# Reading mutations in a minibinder for an MmcQ/YjbR family protein

The target is an MmcQ/YjbR family DNA-binding protein from Desulfovibrionaceae, and its designed partner is a helical minibinder of 75 residues. Every structure and every verdict on binding here comes from computation, with no experimental measurement behind it.

Target sequence: MPTRDELFAYVKATFGTEPDYPWPQEPEYAVLRHADNGKWYGIVMSVPLSKLGLPGKGNVEIINVKSAQVLDMLLYGDPGILPAYHMNKKHWITILLESGFAEKELRDLLMESYRLTQRRKKRVPSEQLSSRSEPLEK

Starting binder: MTNEEKIEKIMDIVKDSDAAQEAELLVFPLVKEDLSKEEIRKIVKRQLGYDKELTDEQLDEIGDLTYEIMEENKQ

Co-folded model of the target and the binder:
């Protein structure tokens, strides 16, 4: 799993964004926003383990990301994925940054969250499957 | 008006906007700060001002309600 600084370097290189800190007395709470419209695609926080229902003392670093497959992600049972902390649990998940969760998997989830929050444009070239020809005219 | 009612008012202002999720997450930690009303208004506009469905007056109302909750929490 990447450190917070490695994660921020990744999103800067990949999405062109810098972390934003809306809460002056919470320097550990960082928002990842689209550069063009300001919409949030990720939130990095330091959270007490007890608030997440986890054993142990102290805090863990998390990131909340938007997902189109929240139920599937939670049912898979990866210990690094939790129901969203302080976010809409139907559309967001929490990822433990200090878990065994694979860095490539985190990057894929970040890309999905980025896409889902950038929906103003012709998102999703769903034309590859006939489902588009059947459900949409519907 | 109770703090719960103020939060409900904030959520009602944003309920049909793209910013609804951001507003909920923004306000909860923000009421634990020690900021002036003007500082809170600036933060709210910075974070939620991208949403064209929210007027400047609505953004100010969100900020003012957030400030009132923060002041009540100081007791």
């Amino acid at each position: 799993m990447p450190t917070r600084d490695e994660l921020f370097a990744y999103v800067k290189a990949t999405f062109g964004t810098e972390p934003d800190y809306p809460w002056p007395q919470e320097p550990e709470y960082a928002v990842l926003r689209h550069a063009d419209n300001g919409k949030w695609y990720g939130i990095v926080m330091s959270v007490p383990l007890s608030k997440l229902g986890l054993p142990g003392k102290g805090n863990v670093e998390i990131i909340n990301v938007k997902s189109a497959q929240v139920l599937d992600m939670l049912l898979y049972g990866d210990p690094g994925i939790l129901p969203a902390y302080h976010m809409n649990k139907k559309h967001w998940i929490t990822i433990l940054l200090e878990s065994g969760f694979a860095e490539k998997e985190l990057r894929d989830l970040l890309m999905e969250s980025y896409r889902l929050t950038q929906r103003r444009k012709k998102r999703v070239p769903s034309e590859q499957l006939s489902s588009r020809s059947e459900p949409l005219e519907k | 008006m109770t703090n719960e009612e103020k939060i409900e008012k904030i959520m009602d202002i944003v309920k049909d906007s793209d910013a609804a999720q951001e507003a909920e997450l923004l306000v909860f930690p923000l009421v634990k700060e020690d900021l002036s009303k003007e500082e809170i208004r600036k933060i709210v506009k910075r974070q939620l001002g991208y949403d064209k469905e929210l007027t400047d007056e609505q953004l100010d109302e969100i900020g003012d309600l957030t400030y009132e909750i923060m002041e009540e929490n100081k007791q």

The site on the target combines strand residues, including Arg33, Ile43, Lys66 and Trp92, with loops carrying Asp20 to Glu26, Asn37 to Trp40, and Tyr85 to Met87. The binder meets it with helices 2 and 3 and nearby loops. Each candidate is compared with the parent sequence, meaning the best design up to that point.

## Candidate 1: Pro29Trp/Ile43Trp

Problem: What do Pro29Trp/Ile43Trp, in helices 2 and 3, do to the starting binder?

Solution: Predicted binding is far weaker, and the pair is dropped. Binder Pro29 and Ile43 originally rest against target Trp23 and Pro22, respectively, but the mutant has no reliable bound structure. The bulky indole rings may crowd this loop, though either mutation could be responsible.

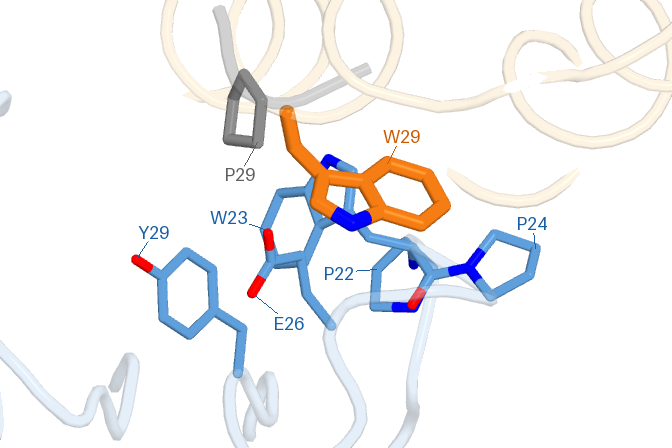
Pro29Trp overlaid on the parent's pose, with the old side chain in gray, the new one in orange, and target residues including Trp23 and Tyr29 in blue. Only one of the repeated predictions is pictured each time, with dashes for its possible hydrogen bonds; the text follows the consensus of the predictions, so the two can differ.

## Candidate 2: Leu30Met

Problem: How does Leu30Met, in helix 2, fare?

Solution: It is predicted to be tolerated, with no gain, so the parent stays. Both side chains lean on target Trp23, and methionine, similarly sized and nonpolar, probably does the same job.

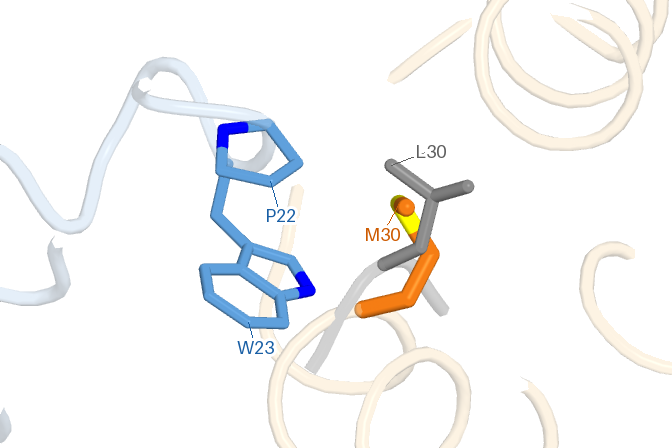
Leu30Met beside target Pro22 and Trp23.

## Candidate 3: Leu26Arg

Problem: What follows from Leu26Arg, also in helix 2?

Solution: The mutation is predicted to be severely damaging and is discarded. Binder Leu26 lies against target Trp23 and hydrogen-bonds to it through its own backbone. With arginine, the model cannot place the binder with confidence, plausibly because a long, charged side chain suits this nonpolar spot poorly.

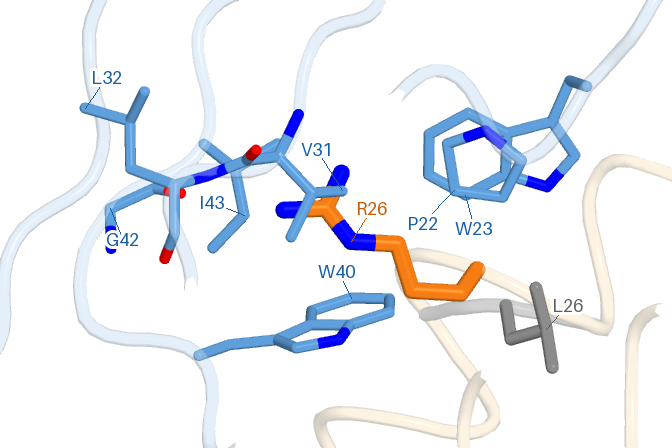
Leu26Arg overlaid on the parent's pose, near target Trp23, Val31 and Trp40.

## Candidate 4: Gln21Asp/Gln47Phe

Problem: What is the effect of Gln21Asp/Gln47Phe, in helices 2 and 3?

Solution: Predicted binding is stronger, and this becomes the parent sequence. Binder Gln21 hydrogen-bonds to the backbone of target Asn88, whereas Asp21 forms a salt bridge with target Lys66 and hydrogen bonds to Asn88 and Trp92.

At binder position 47, phenylalanine gives up glutamine's side-chain hydrogen bonds to target Asp20 and Trp40, and sits against Asp20, Pro22, Arg33 and Trp40. The new charge pair could explain the gain, but this candidate cannot separate the two mutations.

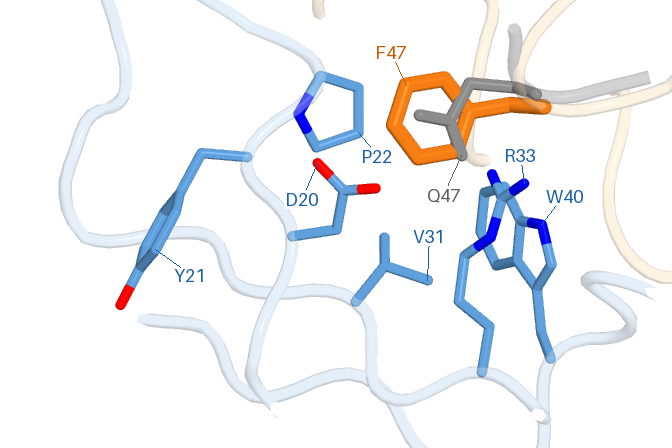
Gln47Phe among target Asp20, Pro22, Arg33 and Trp40.

## Candidate 5: Leu30Val/Phe47Trp

Problem: How does the new parent respond to Leu30Val/Phe47Trp?

Solution: The result is much less likely to bind, by the model, and is set aside. In the parent, Leu30 touches target Trp23 and Phe47 sits by target Pro22 and Trp40. The mutant yields no dependable complex. Valine may be too short, tryptophan too large, or both.

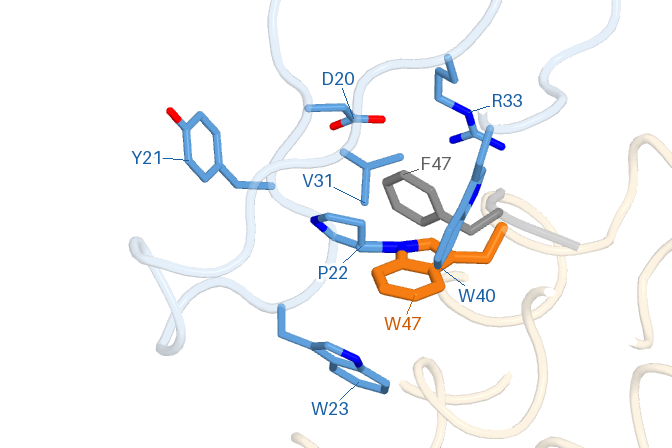
Phe47Trp with target Pro22, Arg33 and Trp40.

## Candidate 6: Glu22Leu/Leu26Val

Problem: What happens with Glu22Leu/Leu26Val, a turn apart on helix 2?

Solution: The pair is predicted to be very harmful, so the parent stands. Binder Glu22 hydrogen-bonds to the backbone of target Trp40, while binder Leu26 contacts target Pro22, Trp23 and Trp40. The mutant's placement is too uncertain to read, so lost polar bonding and looser packing are only possible explanations.

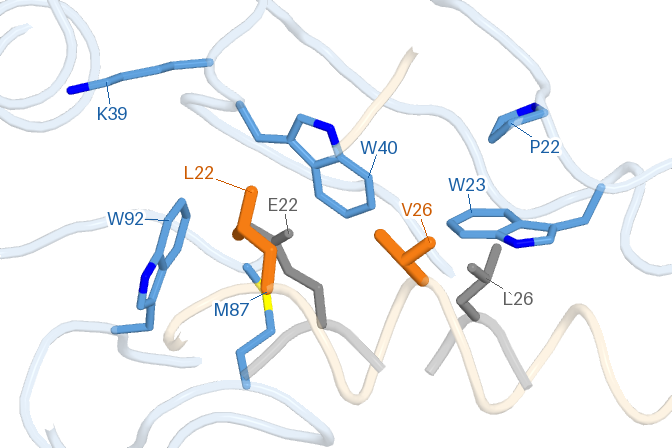
Glu22Leu/Leu26Val near target Trp23, Lys39 and Trp40.

## Candidate 7: Phe28Glu

Problem: Does Phe28Glu, replacing a ring with an acid in helix 2, change the prediction?

Solution: Predicted binding is about the same, and Phe28 stays. The ring rests on target His86, and glutamate hydrogen-bonds to that histidine instead. One kind of contact may stand in for the other, or the position may matter little.

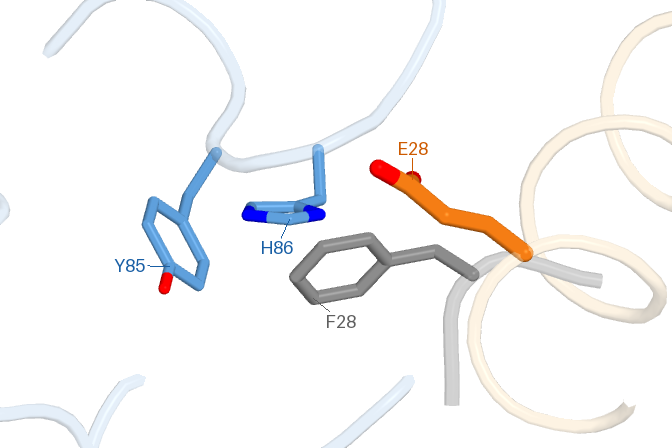
Phe28Glu beside target Tyr85 and His86.

## Candidate 8: Glu22Arg

Problem: What does the charge reversal Glu22Arg do?

Solution: It is predicted to be harmless but no improvement, and is not kept. Arginine still lies against target Trp40, though it lacks glutamate's hydrogen bond to that residue's backbone. Neither that bond nor the negative charge appears essential.

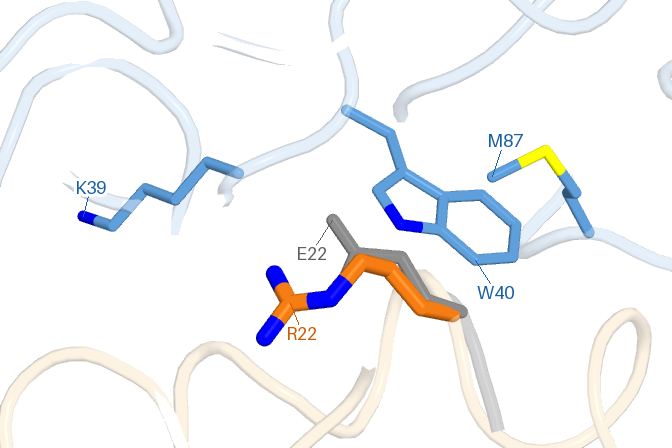
Glu22Arg with target Lys39, Trp40 and Met87.

## Candidate 9: Glu24Asp/Glu33Val

Problem: How do Glu24Asp/Glu33Val, in helix 2 and the following loop, compare with the parent?

Solution: This candidate is expected to be a weaker binder and is dropped. Binder Glu24 hydrogen-bonds to target His86, which the shorter aspartate hardly reaches. Binder Val33 still touches target Gln25, but loses glutamate's hydrogen bond to its backbone and the contact with target Pro24. Either position could account for the decline.

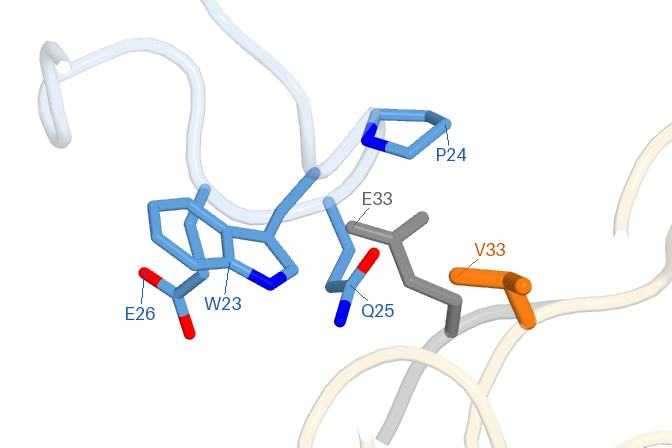
Glu33Val along target Trp23, Pro24, Gln25 and Glu26.

## Candidate 10: Tyr50His

Problem: What comes of Tyr50His, in the loop after helix 3?

Solution: The swap is predicted to be neutral, and the parent keeps tyrosine. Both rings lie against target Gly38 and Lys39, suggesting that the smaller one covers this loop adequately.

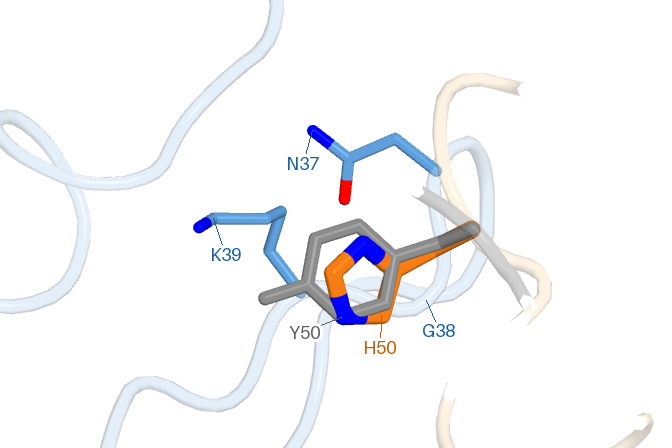
Tyr50His next to target Asn37, Gly38 and Lys39.

## Candidate 11: Phe28Asn

Problem: How does the binder take Phe28Asn, which introduces a small polar side chain?

Solution: Predicted binding is essentially unchanged, as is the parent. Asparagine loses phenylalanine's contact with target His86 and finds no lasting replacement, so this side chain probably contributes little.

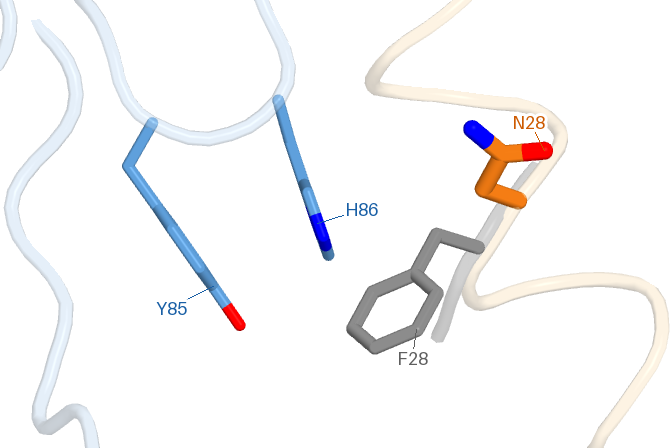
Phe28Asn with target Tyr85 and His86.

## Candidate 12: Asp21Gln/Phe47Trp

Problem: Where does Asp21Gln/Phe47Trp rank?

Solution: It is expected to be a far weaker binder and is rejected. Glutamine cannot reproduce the salt bridge from binder Asp21 to target Lys66, and tryptophan may overfill Phe47's place by target Pro22 and Trp40. No trustworthy complex emerges. Both Trp47 candidates fare badly, but each carries a second mutation.

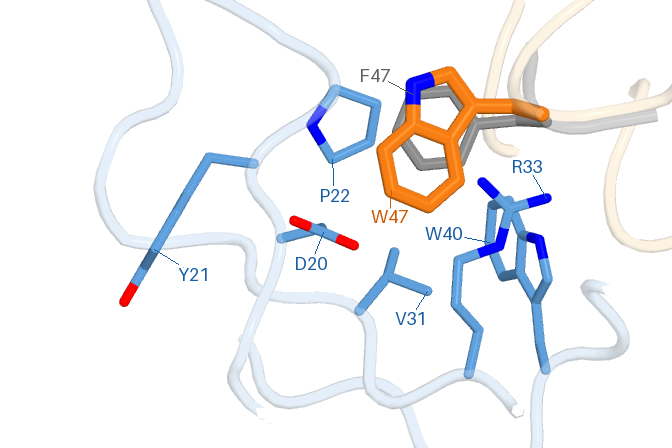
Phe47Trp among target Asp20, Pro22, Arg33 and Trp40.

## Candidate 13: Glu22Tyr

Problem: What does an aromatic ring do in Glu22Tyr?

Solution: It is predicted to be tolerated, without advantage, and Glu22 remains. Tyrosine preserves both the contact with target Trp40 and the hydrogen bond to its backbone, and also reaches target Met87 and Trp92. The contacts do not explain why the extra packing earns nothing.

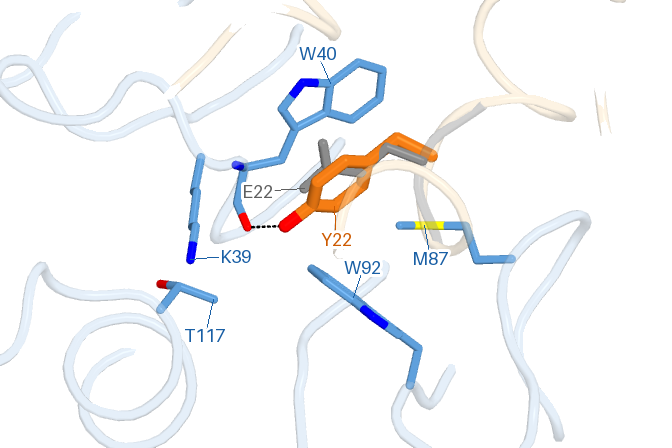
Glu22Tyr near target Trp40, Met87 and Trp92.

## Candidate 14: Glu33Gln

Problem: What happens when Glu33Gln turns a loop acid into an amide?

Solution: The mutation is predicted to be advantageous and joins the parent sequence. Glutamine keeps the hydrogen bond to the backbone of target Gln25 and touches target Trp23 in place of Pro24. Nearby, the backbone of binder Asp34 gains a hydrogen bond to target Gln25, and binder Ile43 meets target Pro22 and Pro24. Removing a negative charge near target Glu26, while keeping a polar group, may let the loops settle together.

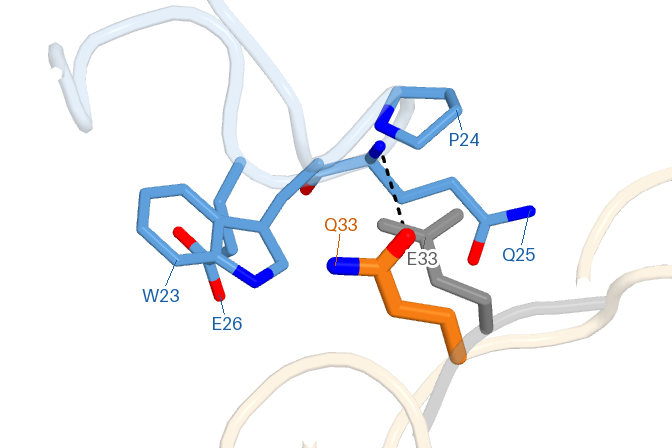
Glu33Gln along target Trp23, Pro24, Gln25 and Glu26.

## Candidate 15: Leu26Arg

Problem: How does Leu26Arg behave in this updated parent?

Solution: Predicted binding is again far weaker, and leucine stays. Binder Leu26 nestles against target Trp23 and Trp40, while the arginine variant has no convincing docked position. Burying a charge beside these rings is probably costly.

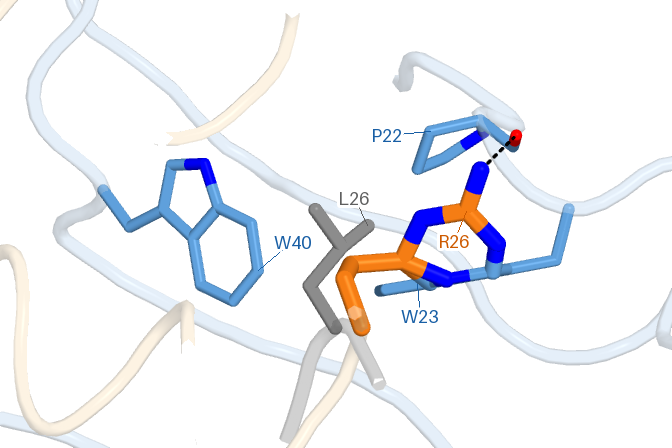
Leu26Arg with target Pro22, Trp23 and Trp40.

## Candidate 16: Leu26Val

Problem: What does Leu26Val do on its own?

Solution: By the model, this candidate is much less likely to bind, and it is discarded. Valine retains the backbone hydrogen bond to target Trp23 and the contact with target Trp40, but no longer packs against Trp23. Binder Glu22 also loses its hydrogen bond to target Trp40, and binder Leu25 its packing against target His86. Being nonpolar seems insufficient without leucine's reach and shape. This mutation alone could explain candidate 6.

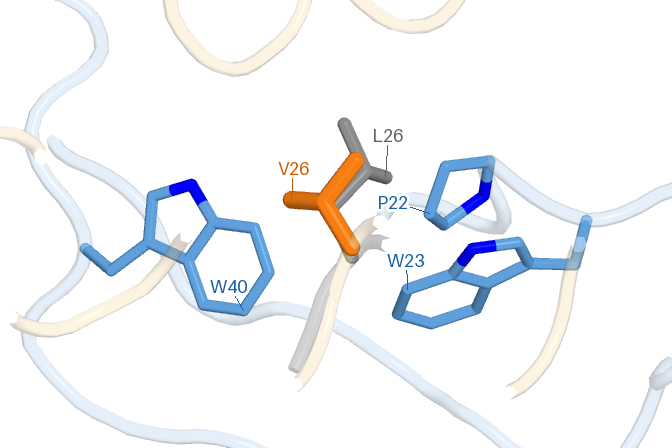
Leu26Val with target Pro22, Trp23 and Trp40.

## Candidate 17: Phe47Gln

Problem: What is the effect of Phe47Gln, which restores the starting residue in helix 3?

Solution: It is predicted to be helpful and is carried forward. Where phenylalanine only packs, glutamine hydrogen-bonds to target Asp20, Arg33 and Trp40 while still touching Pro22 and Trp40. An amide both donates and accepts hydrogen bonds, which likely suits this partly charged patch. Binder Asp21 also gains a salt bridge with target Lys39.

The result suggests that Gln21Asp drives the gain in candidate 4, although the background now differs at binder position 33.

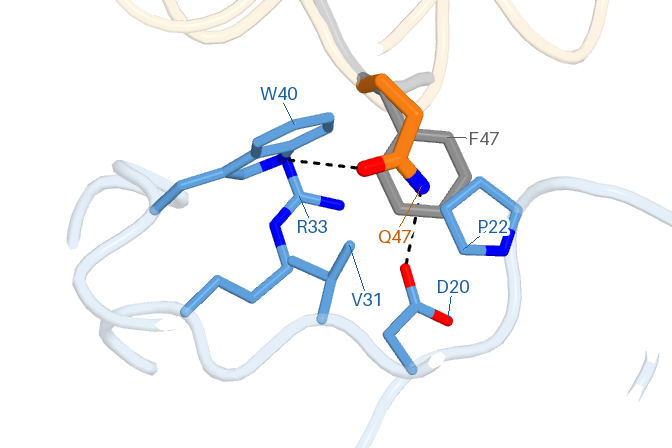
Phe47Gln among target Asp20, Pro22, Arg33 and Trp40.

## Candidate 18: Gln47Val

Problem: How does Gln47Val, with its small nonpolar side chain, compare?

Solution: Predicted binding is weaker, so glutamine stays. Valine still touches target Pro22 and Trp40 and keeps a backbone hydrogen bond to target Arg33, but the side-chain hydrogen bonds vanish. Their loss is the likely cost, along with lost contacts from binder Ile43 and Arg46.

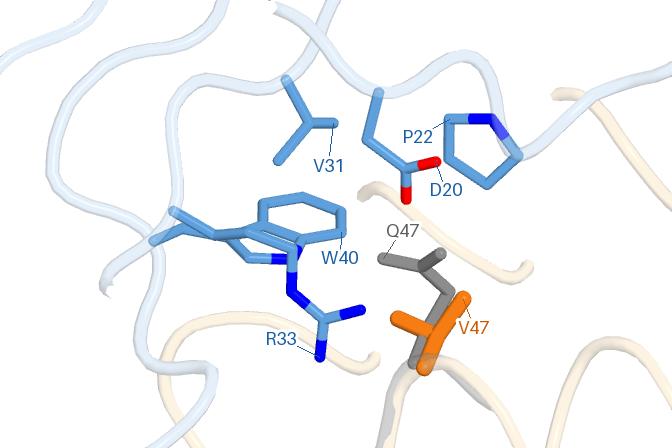
Gln47Val among target Asp20, Pro22, Arg33 and Trp40.

## The resulting design: Gln21Asp/Glu33Gln

The best design is candidate 17. It differs from the start only by Gln21Asp/Glu33Gln, yet it is expected to be a far stronger binder, and its interface is modelled with confidence.

Final sequence: MTNEEKIEKIMDIVKDSDAADEAELLVFPLVKQDLSKEEIRKIVKRQLGYDKELTDEQLDEIGDLTYEIMEENKQ

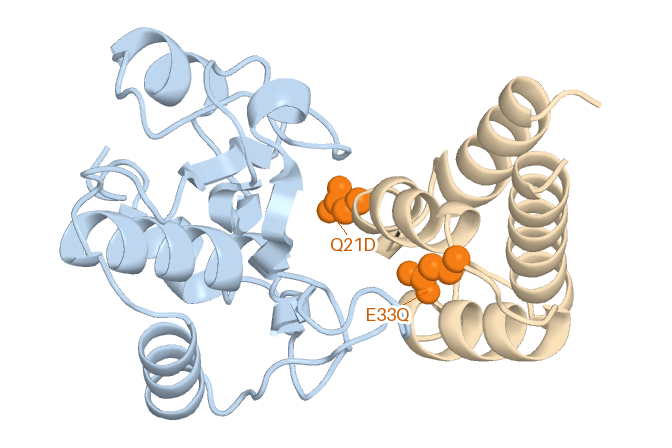
The whole final complex, with the target in pale blue, the binder in pale orange, and the Gln21Asp/Glu33Gln side chains as orange spheres.

## What this target wants from a binder

The predictions favor a nonpolar center on helix 2, with binder Leu26 against target Trp23 and Trp40. Beside it, binder Leu25 contacts target Trp40, Ile43, Met45, His86 and Met87, though no candidate varies it.

Around that center, they favor well-matched polar groups. Binder Gln47 bonds to target Asp20, Arg33 and Trp40, and the binder's neutral Gln33 bonds to the backbone of target Gln25. Binder Asp21 pairs with target Lys39 and Lys66, although its benefit is inferred and never tested alone. Binder positions 22, 28, 30 and 50 are more forgiving, accepting each single mutation tried without improving.

The clearest things to avoid are arginine or valine at binder position 26, followed by nonpolar replacements for Gln47. Tryptophan at binder positions 29, 43 or 47, and the Glu24Asp/Glu33Val pair, are also disfavored, with the caution that this evidence comes only from double mutants.